# Fitting an antibody to a hydrophobic patch bordered by acids

The target is a DUF1508 domain-containing protein from a Sphingobacteriales bacterium. The site pairs a nonpolar helix face and neighbouring strands with several glutamates. A binder has to cover the greasy surface without stripping water from carboxylates that it cannot supply with new partners.

Target sequence: MPIYRIVFANNTIVSCEEDTQNRPLNTDVYYEKDGQGRLMFAYIKAETFVEAVVMASDLMEQAAKSASLPSKERT

Starting antibody Fv: VH: EVQLQQSGPELVKPGASVKISCKASGYIVIDYETNWVKQSHGKSLEWIGDIDDNTGKVSYNQKFKARATLTVDKSSSTAYMELRSLTSEDSAVYYCVKLTLDIKPIQINAVWGTGTTVTVSS VL: DIVMTQSPASLAVSLGQRATISCRASKSKNPSRNNNVHWYQQKPGQPPKLLIYLASRLASGVPVRFSGSGSGTDFTLNIHPVEEEDVATYYCQHESRHPNTFGSGTKLEIK

Modelled complex:
């Protein structure tokens, strides 16, 4: 299944490209936030560009509703 | 607005090749890939293949893989489809298609090229 | 390869009524993600226009009287109320890497 790299800026999607490095991904969605809790980028397993964009949009909605810490912060 | 301008109509003999161009113009928020689609008169649409406009990676419909070549020239925002060894069954309209992303709200759209009519005459 | 069987081949509907167009996929490639079906409208002399993506999501600028539903193998496009400008041929598409396939089309006419 393809992996797409999505870049976020200014509370929107600014790029969505298929990852050509065949990166192994253990989850359907991996993402990182900056120090202000804003999404920086995501890697998304999806069959198509359309599916990847919709999954990225859903991630943005979740992030906007959640005042959560960055996803890499696990205690 | 994104527009896809295709090259003009082609009249060719059996066994020849054609190379169709598809030039993108206008503001593109996300530039991802170009799809190519065939529509025979009175028939449904057939997907020929797609090419990633950034990397040049190509996927082909097996039906066309031996005779089709997709390329891009990123510097001119132009995609190309070459179809070889033409027969009368290749007479059709050929479209390029790009998916576009609106950002208010986030929605998918598709931009279709103007179409290129290919006529293969004996 | 996934075959999209579209029905009916043609449909005549009175203004203001409901048009229902069906597509069936020959198999479900990814049961947990199998809504990769899109619907297009093509008016005479024009390229196709995207109406619905991912089975049920409305494309930009498309009126809400167009709607899509379905999952798995069975998908439906509804137009309600039908208007004169809806005279066109409608195509479903299964989008996948192996390969993309289109239905045979449904011609909508006003009765």
């Amino acid at each position: 299944m393809p992996i797409y790299r999505i870049v976020f800026a200014n509370n929107t999607i600014v790029s969505c490209e298929e990852d050509t490095q065949n990166r192994p991904l253990n989850t359907d969605v991996y993402y990182e936030k900056d120090g202000q809790g804003r999404l920086m980028f995501a890697y998304i397993k999806a069959e198509t560009f359309v599916e990847a964009v919709v999954m990225a949009s859903d991630l943005m909605e979740q992030a906007a509703k959640s005042a959560s810490l960055p996803s890499k912060e696990r205690t | 607005e994104v527009q896809l301008q295709q090259s003009g109509p082609e009249l060719v003999k059996p066994g020849a090749s054609v190379k169709i161009s598809c030039k993108a113009s206008g503001y593109i928020v996300i530039d991802y890939e170009t799809n190519w689609v065939k529509q025979s008169h009175g028939k449904s649409l057939e997907w020929i293949g797609d090419i990633d406009d950034n990397t040049g990676k190509v996927s082909y419909n097996q039906k066309f893989k031996a005779r089709a070549t997709l390329t891009v020239d990123k510097s001119s925002s132009t995609a190309y489809m070459e179809l070889r060894s033409l027969t009368s069954e290749d007479s059709a309209v050929y479209y390029c298609v790009k998916l576009t992303l609106d950002i208010k709200p986030i929605q998918i759209n598709a931009v279709w090229g103007t179409g290129t009519t290919v006529t293969v005459s004996s | 390869d996934i075959v999209m069987t579209q029905s009916p081949a043609s449909l005549a509907v009175s203004l203001g009524q409901r048009a229902t167009i069906s597509c069936r996929a020959s198999k479900s490639k990814n049961p947990s993600r199998n809504n990769n079906v899109h619907w297009y409208q093509q008016k005479p002399g024009q390229p196709p226009k995207l109406l619905i993506y991912l089975a049920s999501r409305l494309a930009s600028g498309v009126p809400v009287r167009f709607s899509g539903s379905g999952s798995g193998t069975d998908f439906t496009l509804n137009i309600h109320p039908v208007e004169e400008e809806d005279v066109a041929t409608y195509y479903c598409q299964h989008e996948s890497r192996h390969p993309n396939t289109f239905g045979s089309g449904t011609k909508l006419e006003i009765k």

Every structure and outcome here is computed, and none is measured. The prefixes H: and L: mark the antibody's heavy and light chains, and unprefixed residues belong to the target. Numbering is sequential along each chain and follows no antibody scheme.

At the start, CDR-H3 reaches strand residue I13 and the helix from F49 to M60, CDR-H1 lies against V14, S15 and F49, and the light chain meets V50, V54 and nearby acids. Each round is compared with the baseline, the best design so far.

## Round 1: H:101 and L:36

Changing L to F at position H:101 and N to D at position L:36 is expected to reduce affinity. In CDR-H3, H:L101 packs against I13, which the bulkier phenylalanine only grazes. In CDR-L1, the neutral L:N36 sits at the edge of E47, T48 and E51, and aspartate puts a negative charge close to E51. Looser packing and repulsion could both contribute, and neither change is kept.

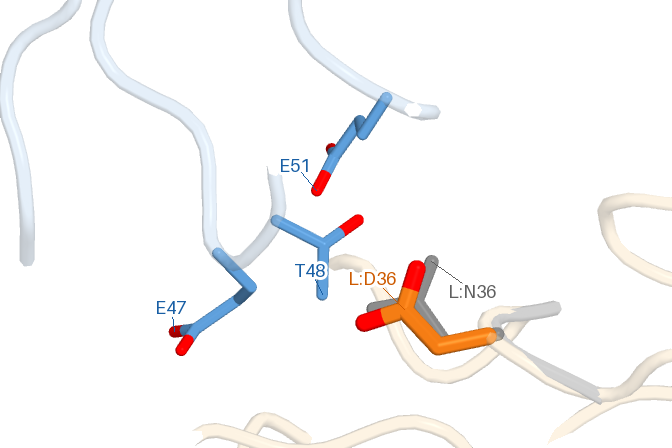
N to D at position L:36 beside E47, T48 and E51, with the old side chain gray, the new one orange and target residues blue. Throughout, dashed lines are the polar contacts of just the one model drawn; a bond that most other predictions lack is treated as absent in the text.

## Round 2: H:32 and H:103

With Y to R at position H:32 and I to L at position H:103, the design ranks about the same. H:Y32 in CDR-H1 hydrogen-bonds to Y4 and packs on F49, whereas arginine lies along E17 and forms a salt bridge with it. H:103 stays peripheral, brushing I13 instead of T12. The ion pair may simply offset the lost tyrosine contacts. The baseline stays.

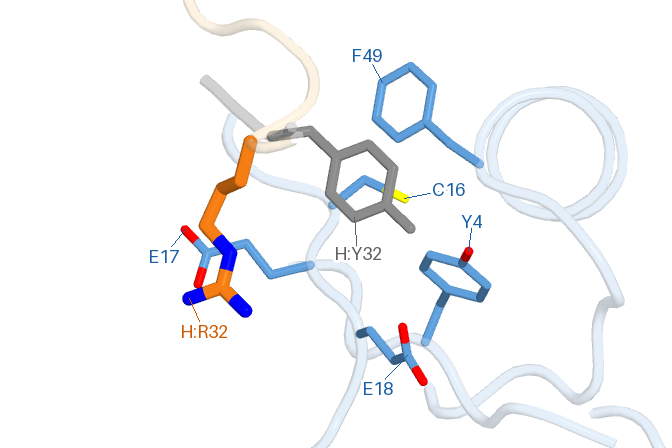
Y to R at position H:32, with target Y4, C16, E17, E18 and F49.

## Round 3: H:29 and L:29

The pair V to I at position H:29 and K to V at position L:29 is expected to hurt. Either side chain at H:29 only skims I13 and V14. L:K29 has a faint contact with E47, and valine has no steady partner. Elsewhere L:N34 gains packing and a hydrogen bond with E51, but L:R97 loses its salt bridge to E18. That loss and the removal of a positive charge near E47 may explain the result. Both changes are dropped.

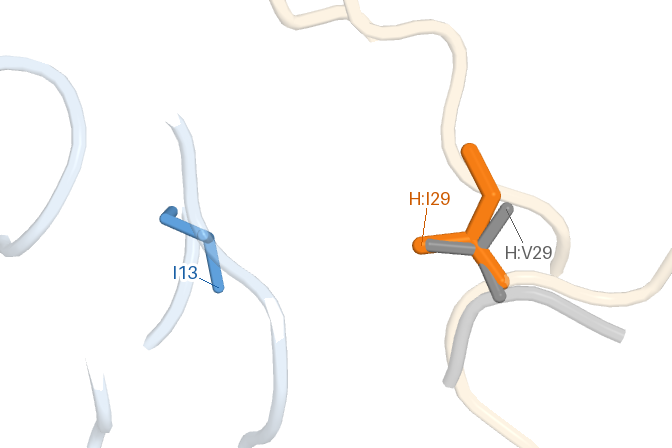
V to I at position H:29, with target I13.

## Round 4: H:55 and H:108

Changing T to H at position H:55 and I to P at position H:108 is expected to enhance affinity. In CDR-H2, threonine has no stable contact and histidine just reaches E17. In CDR-H3, proline keeps the isoleucine's packing on V50 and V53 and adds V54. Nearby, H:I106 gains packing on T12 and a hydrogen bond from its own backbone to S57.

Proline restricts the backbone and may settle the loop against the helix, although the histidine's share cannot be separated. Both changes enter the baseline.

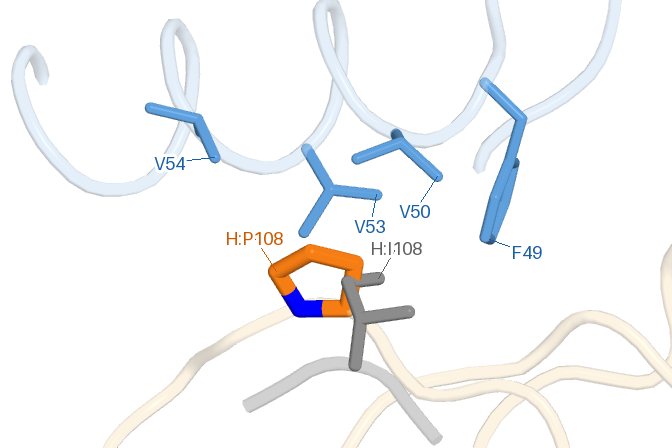
I to P at position H:108, with target F49, V50, V53 and V54.

## Round 5: H:29, H:108, L:33 and L:97

This round combines V to G at position H:29, P to D at position H:108, R to W at position L:33 and R to H at position L:97. It ranks far worse, and no reliable binding pose emerges.

In the baseline, H:V29 is marginal and H:P108 covers the helix valines. L:R33 packs on M1, pairs with D28 and E51, and hydrogen-bonds to the K45 backbone, while L:R97 pairs with E18. Placing a carboxylate on the valines while removing both arginines is plausibly costly, but no single cause is isolated. Nothing is carried forward.

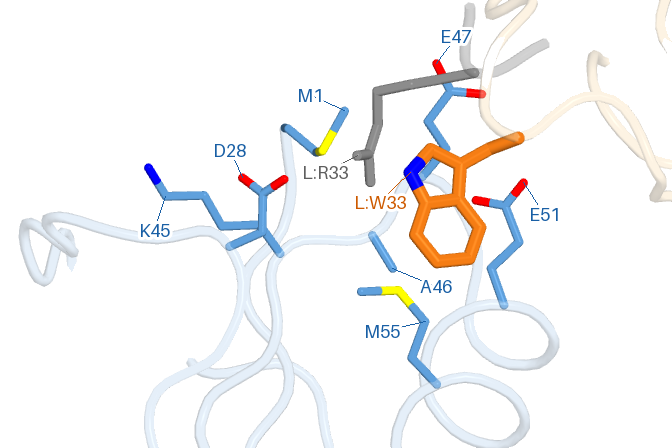
R to W at position L:33, with target M1, D28, K45, A46, E47, E51 and M55.

## Round 6: H:32, H:107 and H:108

Together, Y to K at position H:32, Q to W at position H:107 and P to V at position H:108 are expected to reduce affinity. Lysine gives up the tyrosine's packing on Y4 and F49 and finds no lasting partner. Tryptophan loses the glutamine's light touch on V53, and valine retains only V50 of the proline's patch.

The H:L101 contact with I13 also disappears, as do the hydrogen bonds from H:I106 to S57 and L:N30 to E47. This suggests that CDR-H3 sits less snugly. The baseline is unchanged.

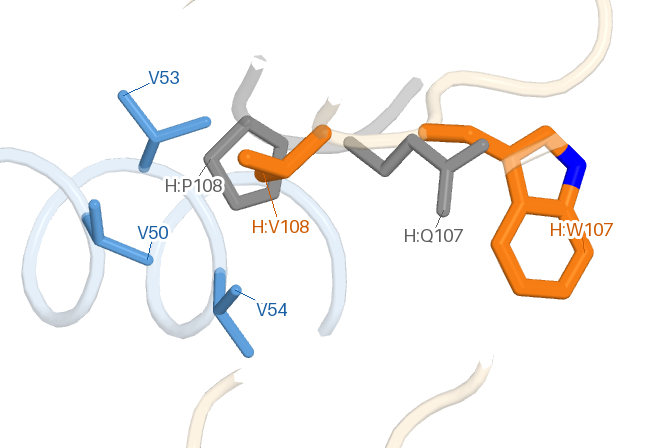
P to V at position H:108 and Q to W at position H:107, with target V50, V53 and V54.

## Round 7: H:99, L:34 and L:54

Changing L to N at position H:99, N to D at position L:34 and L to T at position L:54 is expected to hurt greatly. The model cannot place this variant with confidence. Beforehand, H:L99 packs on F49, L:N34 has no steady contact, and L:L54 in CDR-L2 covers V50, E51 and V54. Shrinking that cover and adding an acid to a loop near E47 and E51 are possible causes, though neither is tested alone. The set is discarded.

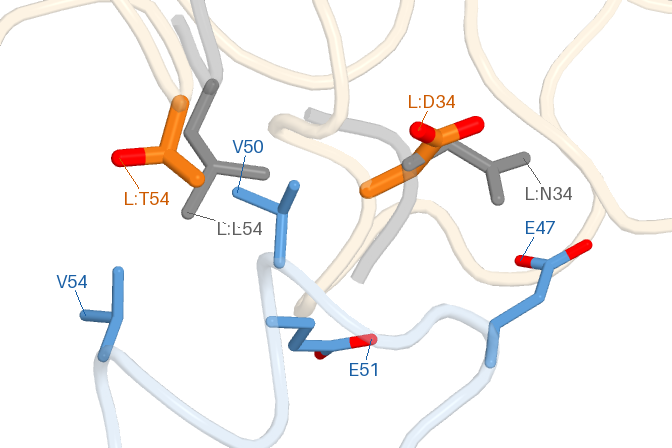
L to T at position L:54 and N to D at position L:34, with target E47, V50, E51 and V54.

## Round 8: H:29, H:106, H:108 and L:53

The design carrying V to K at position H:29, I to T at position H:106, P to I at position H:108 and Y to R at position L:53 ranks far worse. H:29 remains marginal. H:T106 keeps I13 but loses T12, M60 and the backbone bond to S57, and H:I108 no longer reaches V54. Framework residue L:Y53 packs on V50 and V54, which arginine hardly meets.

H:L101 also leaves V53, and L:N36 loses a hydrogen bond to T48. Thinner coverage of the helix is a likely explanation, and the baseline holds.

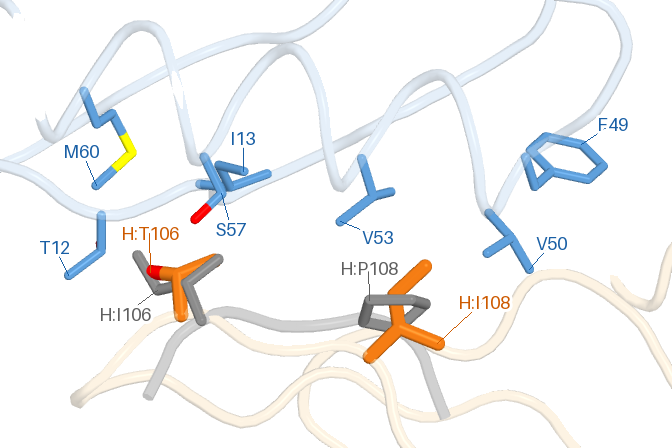
I to T at position H:106 and P to I at position H:108, with target T12, I13, F49, V50, V53, S57 and M60.

## Round 9: H:54 and L:53

A large loss of affinity is expected from N to D at position H:54 with Y to D at position L:53. No dependable pose is found. H:N54 in CDR-H2 lies just within reach of E17, so aspartate there risks repulsion. At L:53, a short charged group replaces the ring covering V50 and V54. Either mismatch could matter, and both changes are dropped.

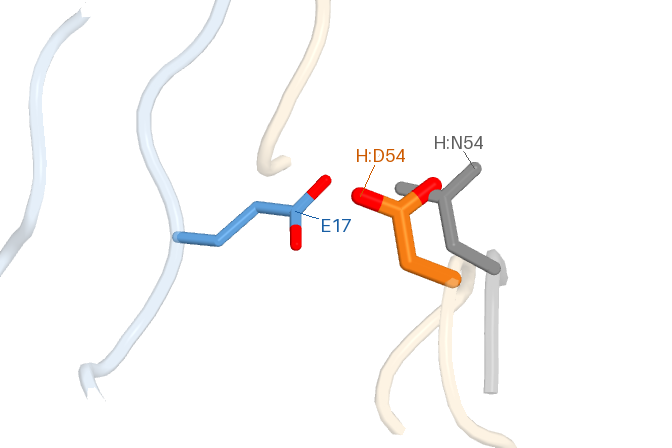
N to D at position H:54, with the variant laid onto the earlier design's pose beside target E17.

## Round 10: H:54, H:101 and H:103

With N to T at position H:54, L to K at position H:101 and I to V at position H:103, the design ranks far worse. H:T54 turns a faint contact with E17 into a hydrogen bond. H:K101 keeps I13 and hydrogen-bonds to T12, but gives up V53. H:V103 loses the isoleucine's slight touch on T12.

Elsewhere H:K57 pairs with E18 and L:N34 hydrogen-bonds to E51. These gains leave the large drop poorly explained by contacts, though desolvating lysine beside I13 may be expensive. The baseline stays.

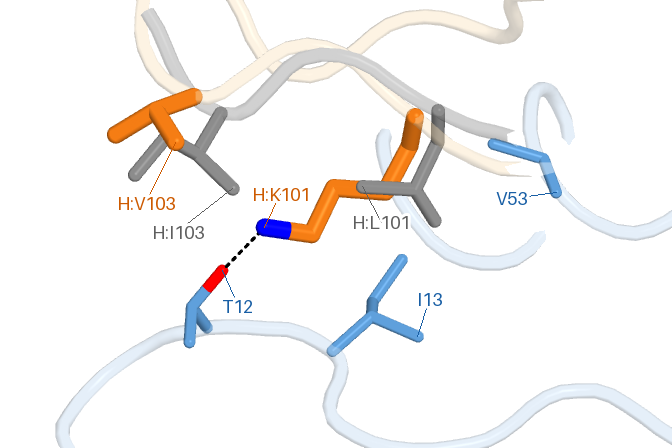
L to K at position H:101 and I to V at position H:103, with target T12, I13 and V53.

## Round 11: H:101, H:108, L:38 and L:54

The combination of L to Y at position H:101, P to Y at position H:108, H to V at position L:38 and L to Y at position L:54 is expected to reduce affinity sharply. Its pose is too uncertain to read. All the original residues pack on the helix: H:L101 on V53, L:H38 on V50, and H:P108 and L:L54 on both V50 and V54. The tyrosines may overcrowd a surface already fitted by smaller side chains. None of the changes is kept.

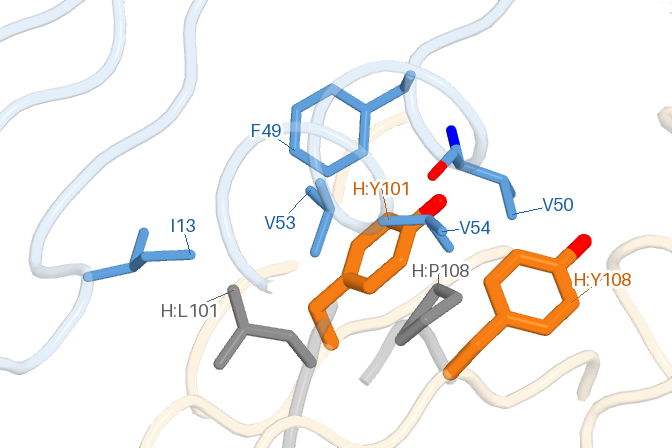
L to Y at position H:101 and P to Y at position H:108, with target I13, F49, V50, V53 and V54.

## Round 12: H:106 and L:53

Changing I to Q at position H:106 and Y to F at position L:53 is expected to leave affinity about the same. Glutamine keeps the packing on T12 and I13, and trades the M60 and S57 contacts for a hydrogen bond to the I13 backbone. Phenylalanine covers V50 and V54 as tyrosine does, suggesting that the hydroxyl is dispensable. The baseline does not move.

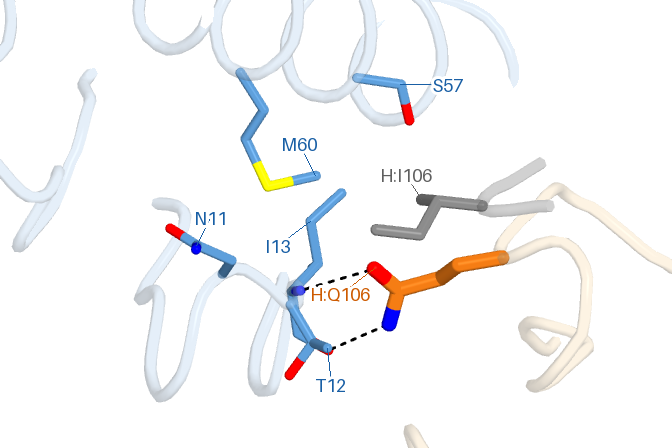
I to Q at position H:106, with target N11, T12, I13, S57 and M60.

## Round 13: H:106, L:34 and L:97

Together, I to Q at position H:106, N to Y at position L:34 and R to H at position L:97 are expected to help. H:Q106 makes the same trade as in round 12. L:Y34 packs on E51, V54 and M55, where asparagine has no steady contact. In CDR-L3, L:H97 replaces the E18 salt bridge with a hydrogen bond, packs on P2 and E18, and bonds to E47 through its own backbone.

H:Y32 gains E17 and L:S32 hydrogen-bonds to E51, while contacts from H:P108 to V54, L:N30 to E47 and L:R33 to M1 lapse. Since the glutamine appears in a neutral round, the light-chain pair is the likelier source of the gain. The histidine's presence in round 5 shows how much companion changes can matter. All three join the baseline.

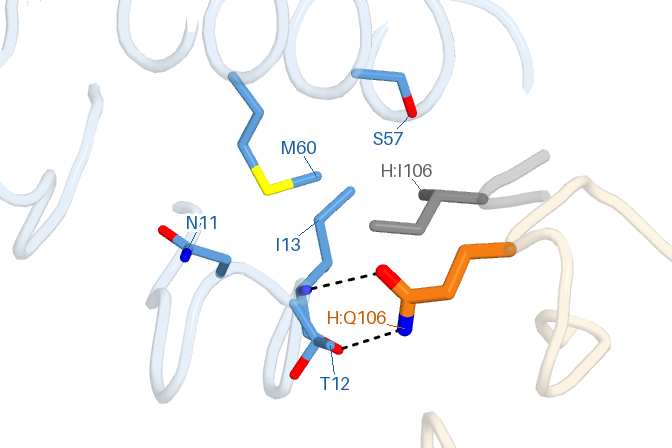
I to Q at position H:106, shown among target N11, T12, I13, S57 and M60.

## Round 14: H:101 and L:95

The variant with L to M at position H:101 and E to S at position L:95 ranks worse. Methionine preserves packing on I13 and V53, but the short serine scarcely reaches T48, against which L:E95 packs. H:P108 and L:R57 pick up V54, while L:H38 and L:Y53 lose V50 and H:Y32 loses E17. Reduced cover of T48 and V50 may be the cost. Neither change is retained.

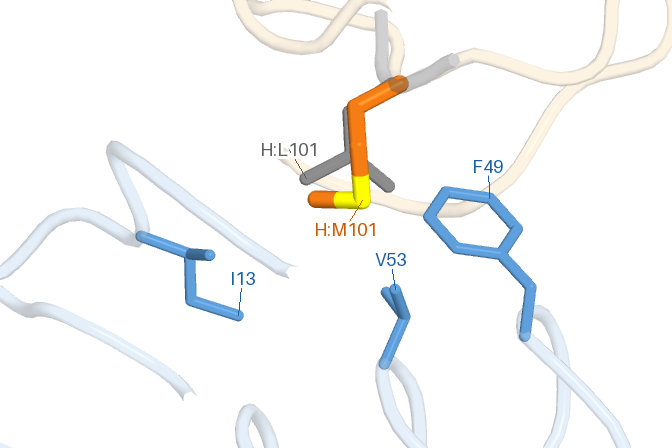
L to M at position H:101, with target I13, F49 and V53.

## Round 15: H:33, H:99, L:33 and L:96

Changing E to Y at position H:33, L to N at position H:99, R to K at position L:33 and S to A at position L:96 is expected to enhance affinity. H:E33 has no steady partner, whereas tyrosine hydrogen-bonds to E18 and removes a negative charge near it. H:N99 keeps F49 and adds V50, so this change alone is unlikely to explain round 7.

L:33 is now out of steady contact as either residue, and L:96 still only brushes E47 and T48. CDR-H1 rearranges: H:I30 releases V14, S15 and F49, while H:V29 takes up V14 and H:D31 takes up F49. H:P108 regains V54. The tyrosine offers a plausible but unisolated explanation, and all four changes are kept.

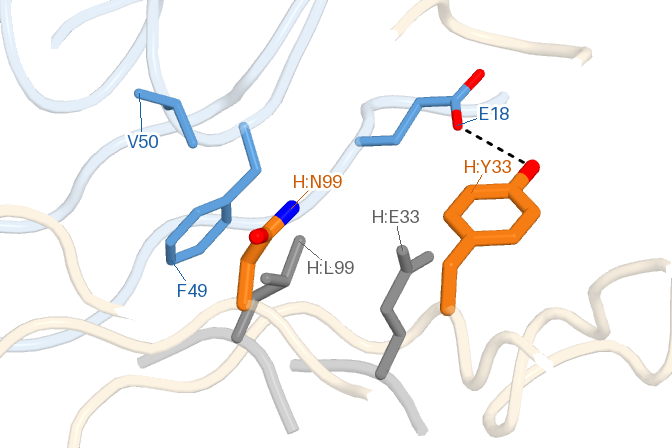
L to N at position H:99 and E to Y at position H:33, with target E18, F49 and V50.

## The resulting design

The best design overall carries the changes from rounds 4, 13 and 15. It ranks far better than the start, and its predicted interface is confident.

Final sequence: VH: EVQLQQSGPELVKPGASVKISCKASGYIVIDYYTNWVKQSHGKSLEWIGDIDDNHGKVSYNQKFKARATLTVDKSSSTAYMELRSLTSEDSAVYYCVKNTLDIKPQQPNAVWGTGTTVTVSS VL: DIVMTQSPASLAVSLGQRATISCRASKSKNPSKYNNVHWYQQKPGQPPKLLIYLASRLASGVPVRFSGSGSGTDFTLNIHPVEEEDVATYYCQHEAHHPNTFGSGTKLEIK

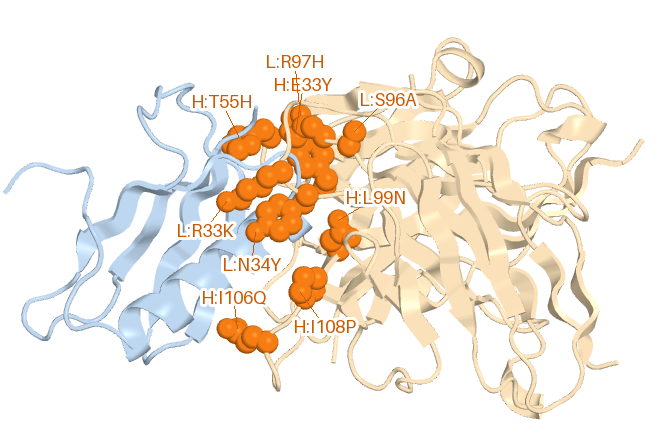
The final complex, with the target pale blue, the binder pale orange and side chains that differ from the start as orange spheres.

## What the target wants from a binder

The predictions favor close-fitting, mostly nonpolar cover for the helix: proline at H:108 over V50, V53 and V54, leucine at H:101 between I13 and V53, leucine at L:54, and tyrosine at L:34 reaching M55. Around F49, H:V29, H:D31 and H:N99 show that small polar residues can share in the packing. At H:106, either isoleucine or glutamine can lie along T12 and I13.

For the acidic border, they favor mainly neutral hydrogen-bond donors: H:Y33 and L:H97 at E18, and L:S32 and L:N36 at E51. L:K29 supplies a salt bridge to E47, H:Y32 packs on E17, and L:E95 rests against T48.

They disfavor new aspartates near the glutamates, charged groups over the helix valines, and aromatic bulk at H:101 or H:108. Extra polar contacts do not reliably make up for lost packing. Because every round combines changes, these preferences are inferences from patterns across the designs.